Mutating a minibinder against an IPT/TIG domain

The target was an IPT/TIG domain-containing protein from Euteleostomi.

Target sequence: MATPCIKAISPSEGWTTGGATVIIIGDNFFDGLQVIFGTMLVWSELITPHAIRVQTPPRHIPGVVEVTLSYKSKQFCKGTPGRFIYTVKVQAQLF

Starting binder: PEEEEEEEEEIEREQFLQMQKIMQDMILRMLRKAERNGEMSEEFIEMVIRIFRKFEEAFRALQQ

Predicted structure:
Amino acid sequence: MATPCIKAISPSEGWTTGGATVIIIGDNFFDGLQVIFGTMLVWSELITPHAIRVQTPPRHIPGVVEVTLSYKSKQFCKGTPGRFIYTVKVQAQLF
Amino acid sequence: PEEEEEEEEEIEREQFLQMQKIMQDMILRMLRKAERNGEMSEEFIEMVIRIFRKFEEAFRALQQ
């Protein structure tokens, strides 16, 4: 029995509007493993047991969220959770 | 001159985002191939992580 864990995520920063593709690298990933950005469950695609692809969810507030793994309500974090930084995309024109 | 700088900066960001997508697609192909061939090693994963870090450094440089 091996516990899924995150080793890296890339990119680790993105817009609060969401929709960016992020690749999560780690170990012991399997089908049905859930990815959570802060408190937001996201749709994910298992690429290999070492890689998951997700789309970032939108968030109203900029800041750092933890990226964690869960299955059947159990959170898996053998090591350090991932971190993702939400930033506000600045639009130059407001008229 | 100010309009030209803003337009050039926007083009550079769009080009970088396109390159990021290409890099992501390439990395995913490499990961699938390594798994198929039984070549998924700690060294290979470390290489992937290093590539991601270099790309994030480039992205941050564009934001300065």
């Amino acid at each position: 029995m091996a516990t899924p864990c995150i080793k890296a995520i890339s990119p680790s920063e993105g817009w609060t509007t969401g929709g960016a593709t992020v690749i999560i690298i780690g170990d012991n990933f399997f089908d049905g493993l859930q990815v959570i950005f802060g408190t937001m469950l996201v749709w994910s695609e298992l690429i290999t047991p070492h890689a998951i692809r997700v789309q970032t969810p939108p968030r109203h507030i900029p800041g750092v969220v933890e990226v964690t793994l869960s299955y059947k309500s159990k959170q898996f974090c053998k090591g350090t959770p991932g971190r993702f930084i939400y930033t506000v995309k600045v639009q130059a024109q407001l008229f | 001159p100010e309009e030209e700088e803003e337009e050039e900066e926007e083009i550079e960001r769009e080009q970088f985002l396109q390159m990021q997508k290409i890099m992501q697609d390439m990395i995913l192909r490499m990961l699938r191939k390594a798994e198929r061939n039984g070549e998924m090693s700690e060294e290979f994963i470390e290489m992937v992580i290093r590539i991601f870090r270099k790309f994030e450094e480039a992205f941050r440089a564009l934001q300065q």

Nothing was measured in the lab, and every structure and effect described here is a computed prediction.

Design 1, E35N+E56V+R60E, was expected to hurt badly, and no reliable pose emerged. In the starting binder, Glu56 hydrogen-bonded to target Ser12, and Arg60 formed a salt bridge with target Glu13. Valine's side chain cannot make such bonds, and a glutamate at 60 would probably repel its former partner.

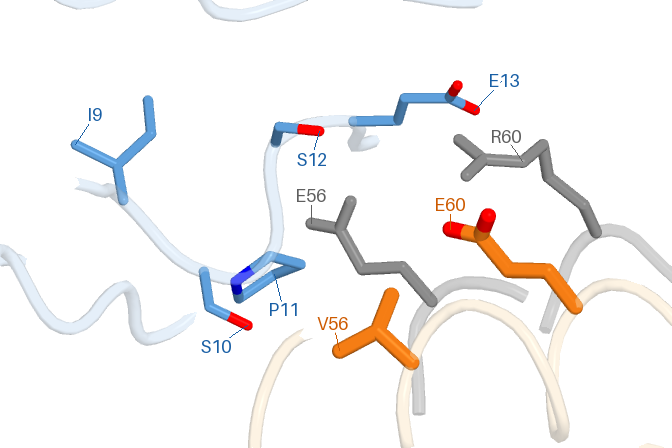
E56V and R60E overlaid on the earlier pose near target Ser12 and Glu13, with old side chains gray, new ones orange and target residues blue. Throughout, dashed lines are the polar contacts of just the one model drawn; some don't hold up in repeat predictions, and the text doesn't count them.

Design 2 applied L28W+R32F+E35L to the starting binder, and these were also expected to hurt greatly. The binder could not be placed with confidence. Its Arg32 salt bridge to target Glu45 was no longer possible, and tryptophan may have been too bulky where Leu28 had rested against target Ile23, Ile47 and Arg53.

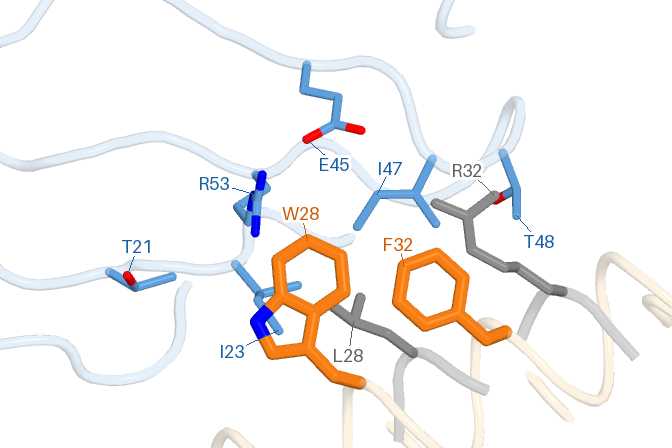
L28W and R32F with target Ile23, Glu45, Ile47 and Arg53.

Q24E+L31Q+R60N, design 3, was expected to do much harm and left the pose uncertain. Binder Gln24 had hydrogen-bonded to the backbone of target Thr21. Glutamate has the same shape but lacks the amide donor, and a neutral Asn60 could not preserve the salt bridge to target Glu13.

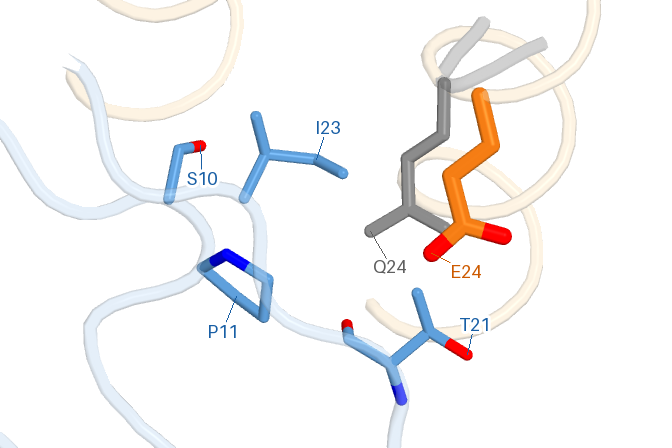
Q24E with target Ser10, Pro11, Thr21 and Ile23.

Design 4, E35I+F52Y+Q63K, was expected to hurt heavily, again without a dependable pose. Binder Glu35 had lain against target Thr48 and Pro49, and Phe52 against Ser10, Ile23 and Ile25. The added hydroxyl may have suited that largely nonpolar spot poorly, although the cause was not isolated.

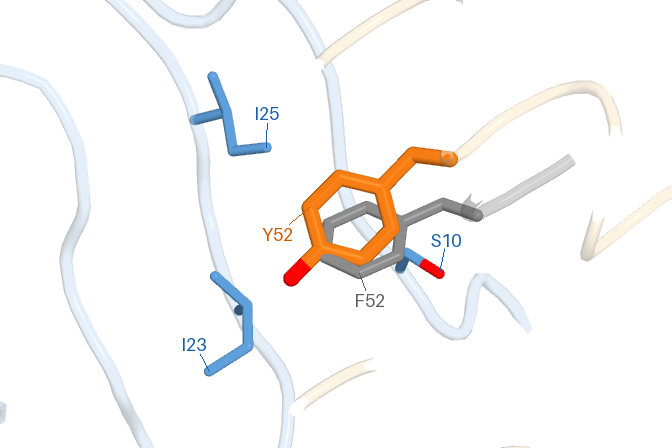
F52Y with target Ser10, Ile23 and Ile25.

In design 5, R13E+M40Y+F52D were expected to help greatly, and this became the best design so far. The pose shifted. Binder Asp52 gave up the phenylalanine's contacts with target Ile23 and Ile25 and sat along Ser10, Pro11 and Ser12, hydrogen-bonding to both the side chain and backbone of Ser12. Binder position 13, previously without a steady partner, formed a salt bridge with target Lys89. Binder Tyr40 kept the methionine's contact with target His50 and added hydrogen bonds to Asp27 and the Gly26 backbone. All three gained polar partners, so none could take sole credit.

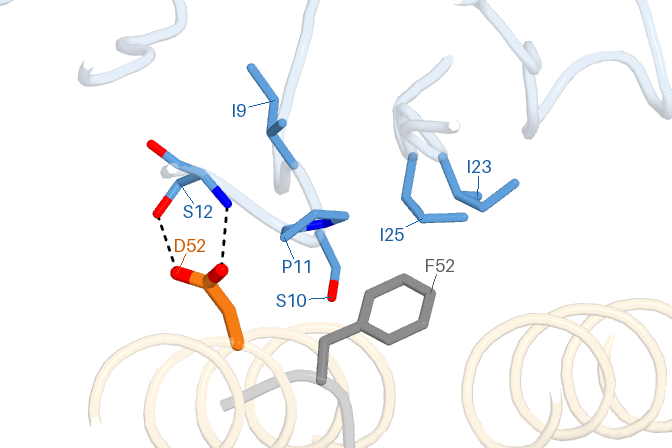
F52D with target Ser10, Pro11, Ser12, Ile23 and Ile25.

Design 6 added L28Q+D52H+Q64D to design 5 and was expected to hurt severely. No trustworthy pose was found. Glutamine put a polar group where binder Leu28 had touched target Ile23, and histidine probably could not copy the hydrogen bonds from Asp52 to target Ser12.

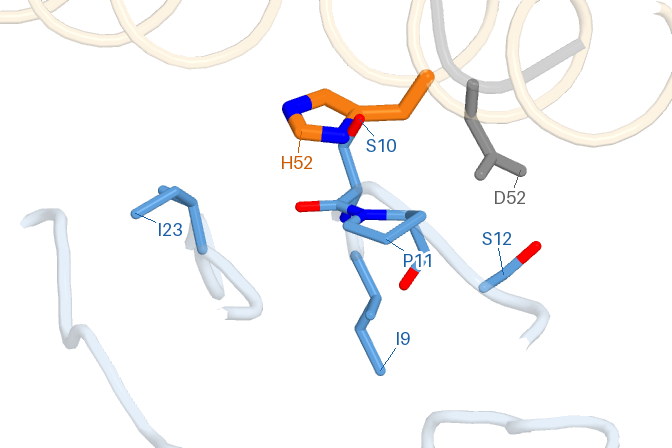
D52H overlaid on the earlier pose near target Ser10, Pro11 and Ser12.

L28F+V48A+L62Y, design 7, was expected to hurt considerably. Binder Phe28 contacted target Ile47 instead of Ile23, and Ala48 only grazed Ala8 and Ile25, which valine had covered. Binder Tyr62 kept target Trp15 and also reached Lys89, but that apparently did not offset the looser packing.

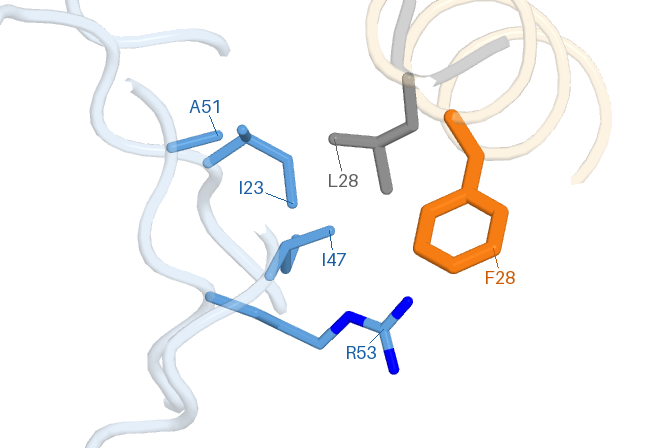
L28F with target Ile23, Ile47, Ala51 and Arg53.

Design 8, E10A+I27M+R32I, was expected to help and replaced design 5 as the best design so far. Binder Ile27 had only brushed the target, whereas the longer, flexible methionine settled against target Ile23. Binder Phe44 also gained contact with target Ile25. Position 10 stayed clear of the target and position 32 stayed marginal, so better hydrophobic packing was a plausible but unproven explanation.

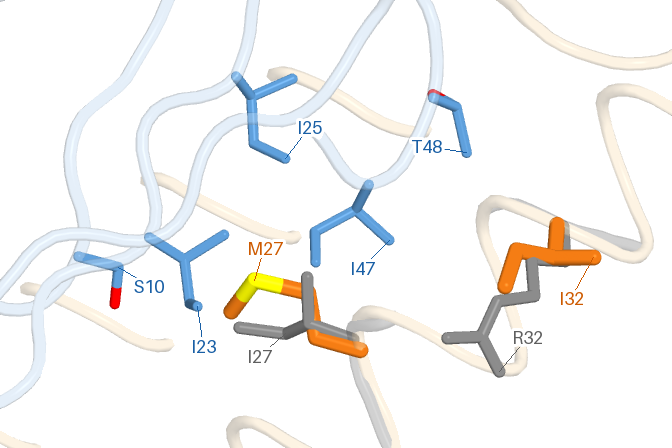
I27M and R32I with target Ile23, Ile25, Ile47 and Thr48.

Made from design 8, Q24K+I49R+F59I in design 9 were expected to hurt badly, with no convincing pose. Binder Gln24 had hydrogen-bonded to the backbones of target Ser10 and Thr21, and Phe59 had covered target Glu13, Gly14, Trp15 and Thr87. Lysine lacks an amide's paired donor and acceptor, and isoleucine offers no broad ring face.

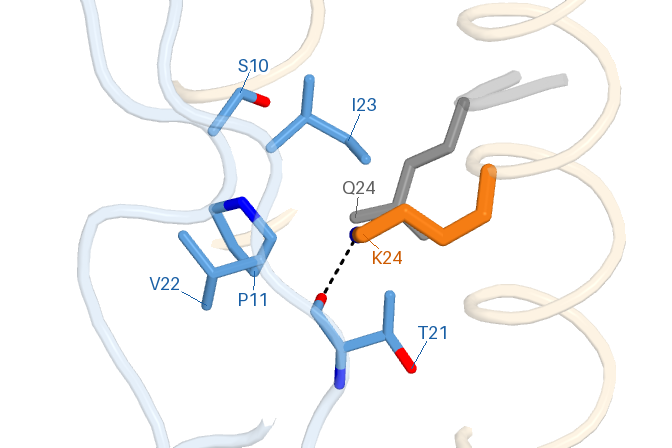
Q24K with target Ser10, Thr21 and Ile23.

A large loss was expected from E3Y+D52E+F59Y in design 10. Binder Glu52, one carbon longer than aspartate, hydrogen-bonded to target Ser10 and lost Ser12, which suggested that charge alone was not enough. Binder Tyr59 held none of the phenylalanine's contacts, and position 3 remained away from the target.

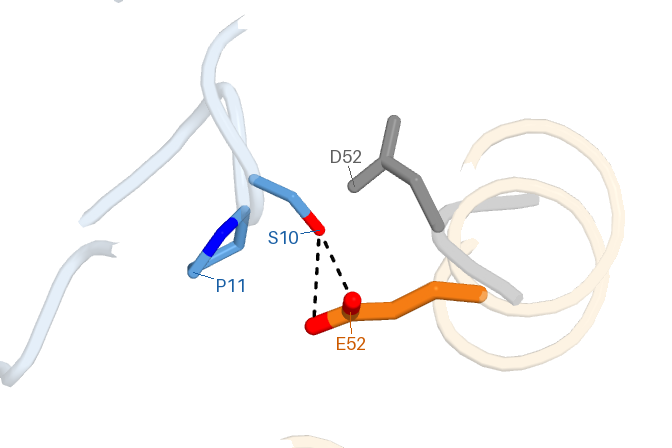
D52E with target Ser10 and Pro11, the old binder overlaid on the new pose.

Design 11, E6W+E35H+V48N, was expected to hurt greatly and could not be positioned reliably. In design 8, binder Glu35 hydrogen-bonded to target Thr48 and His50, a reach that histidine may not have matched. Asn48 would also have set a polar amide against target Ala8 and Ile25.

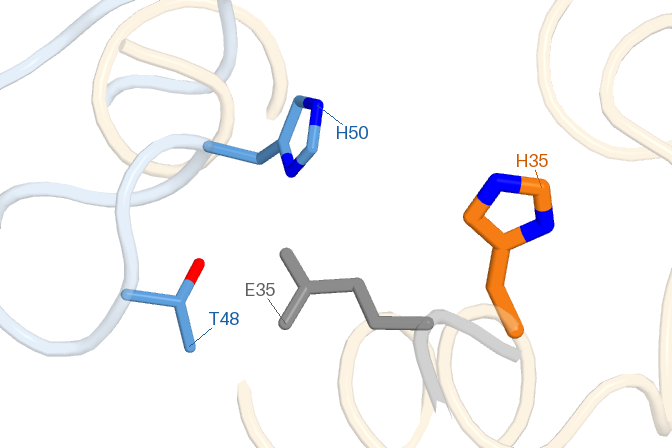
E35H overlaid on the earlier pose near target Thr48 and His50.

With E9K+E42P+D52S, design 12 was expected to suffer heavily. The pose moved, and binder Pro42 lost the glutamate's salt bridge to target Lys7. Binder Ser52 bonded to target Ser10 in place of Ser12. Farther off, binder Leu31 left target His50 and Ala51, and Glu35 lost its bond to Thr48.

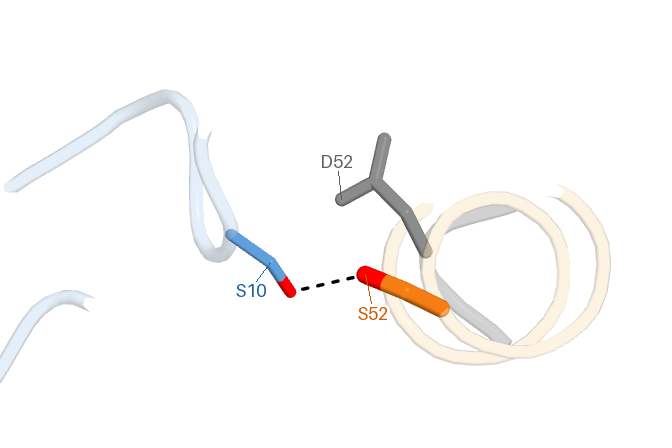
D52S with target Ser10, the old binder overlaid on the new pose.

E35T+D52K+F59N in design 13 were expected to be very damaging, and the pose was unresolved. Three binder contacts were altered together: a shorter side chain for target Thr48 and His50, a reversed charge for Ser12, and a small amide instead of a ring for Trp15.

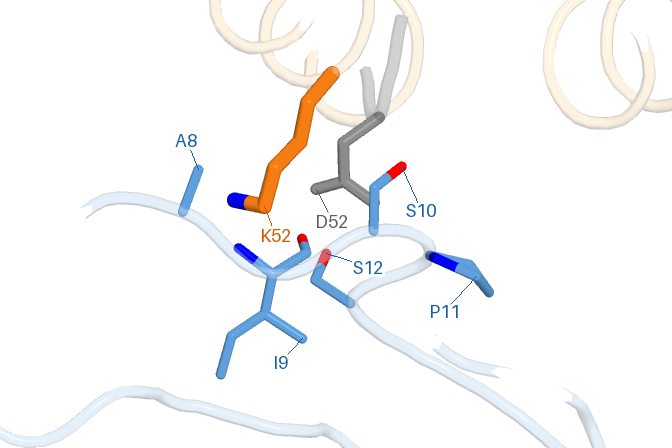
D52K with target Ser10, Pro11 and Ser12.

Design 14, Y40D+I45V+F59K, was expected to hurt substantially. Binder Asp40 lost all of the tyrosine's contacts with target Gly26, Asp27 and His50, perhaps being too short and repelled by Asp27. Binder Lys59 gained a salt bridge to target Glu13 and a hydrogen bond to Thr87, while Val45 still touched target Lys7. The new polar contacts did not rescue the combination.

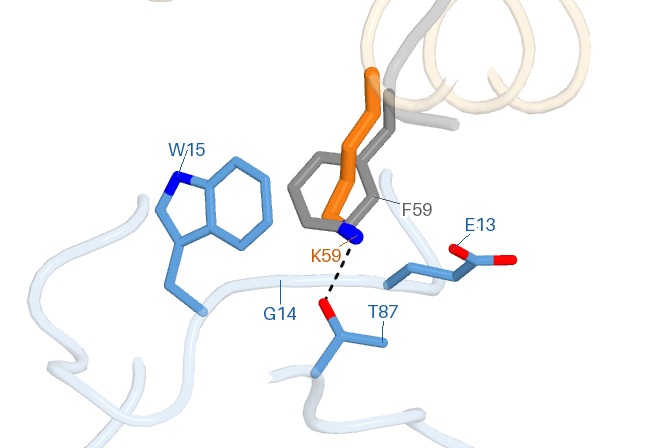
F59K with target Glu13, Gly14, Trp15 and Thr87.

In design 15, E13Y+Q20H+D52Q were expected to hurt. The pose shifted, and binder Tyr13 traded the salt bridge with target Lys89 for contact with Gly14 and Trp15, including a backbone hydrogen bond. Binder His20 kept target Pro11, but Gln52 merely rested on Ser10, without the bonds to Ser12.

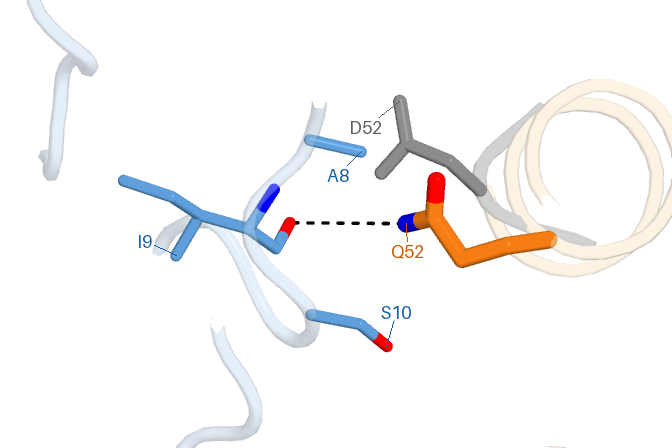
D52Q with target Ala8, Ile9 and Ser10, the old binder overlaid on the new pose.

Q24S+E42N+I51H, design 16, was likewise expected to hurt. The shorter binder Ser24 kept the backbone bond to target Thr21 but no longer reached Ser10 or Ile23. Neutral Asn42 lost the salt bridge to target Lys7. A new one between binder Asp25 and target Arg53 apparently did not compensate.

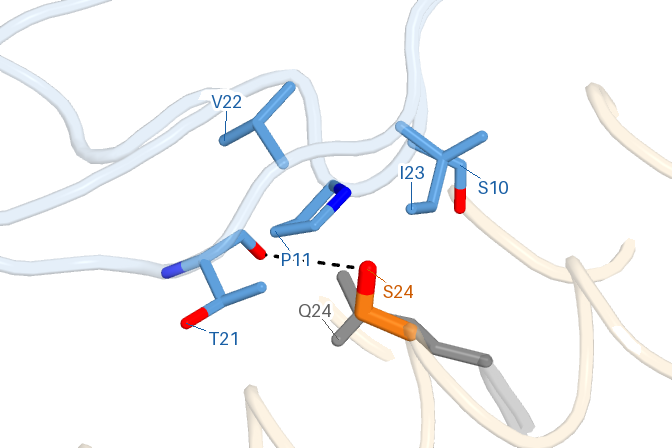
Q24S with target Ser10, Thr21 and Ile23.

Design 17 carried E13Y+L31N+E35T, which were expected to hurt a great deal. Binder Tyr13 touched target Trp15 at the cost of the Lys89 salt bridge. Binder Thr35 still met target Thr48 and His50 but hydrogen-bonded to neither, while Asn31 bonded to Thr48 and left Ala51. Binder Tyr40 also lost its bond to target Asp27.

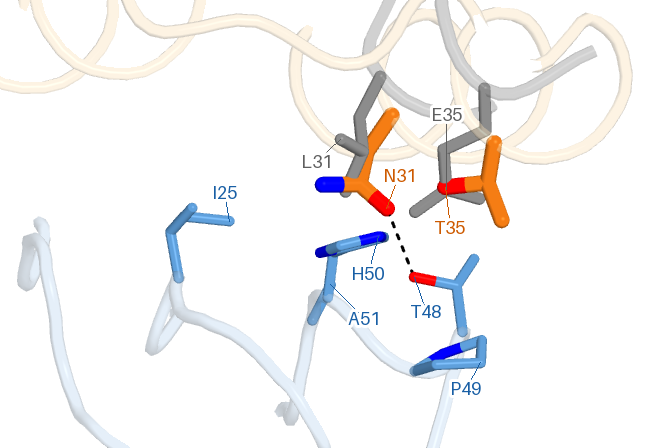
L31N and E35T with target Thr48, His50 and Ala51.

Design 18 added P1S+E4S+I45V to design 8. It was expected to help, and all three mutations were kept. Binder positions 1 and 4 had no steady target contact before or after, Val45 touched target Lys7 as isoleucine had, and Tyr40 lost its bond to the target's Gly26 backbone. The contacts did not explain the gain.

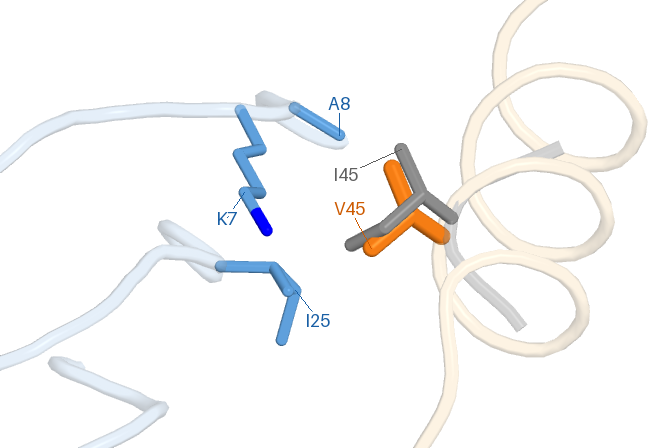
I45V with target Lys7, Ala8 and Ile25.

Design 18 was the best overall, combining the mutations of designs 5, 8 and 18. Its interface was confidently predicted, and it was expected to bind far better than the starting binder.

Final binder: SEESEEEEEAIEEEQFLQMQKIMQDMMLRMLIKAERNGEYSEEFVEMVIRIDRKFEEAFRALQQ

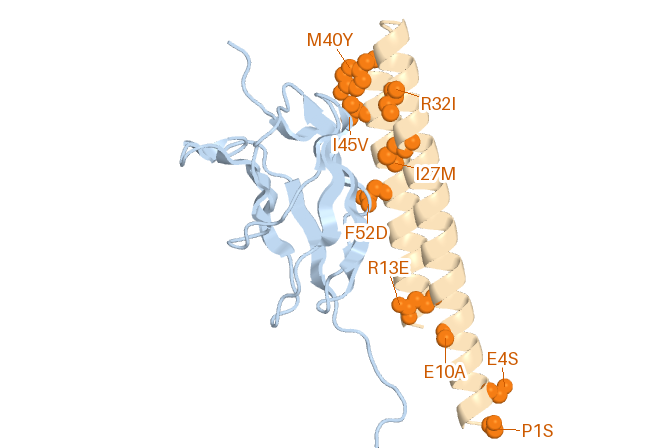
The final complex, with the target pale blue, the binder pale orange and side chains that differ from the start as orange spheres.

Because mutations always came in threes, the preferences at single positions remained inferences. The predictions favored a short carboxylate at binder position 52, bonded to the side chain and backbone of target Ser12. Every design that replaced this aspartate, whether with His, Glu, Ser, Lys or Gln, fared worse. They also favored binder Gln24 against the target's Ser10 and Thr21 backbone, Glu35 at Thr48 and His50, and Tyr40 at Asp27 and His50. Complementary charges paired binder Glu13, Glu42 and Arg60 with target Lys89, Lys7 and Glu13, respectively.

For packing, the predictions favored binder Met27 and Leu28 on target Ile23, Phe44 and Val48 on Ile25, Leu31 on His50 and Ala51, and Phe59 across the patch around Trp15. They argued against aromatic bulk at binder position 28, polar residues at 28, 31, 48 or 59, shrinking Val48, and giving up the established hydrogen bonds and salt bridges, even when new contacts formed elsewhere.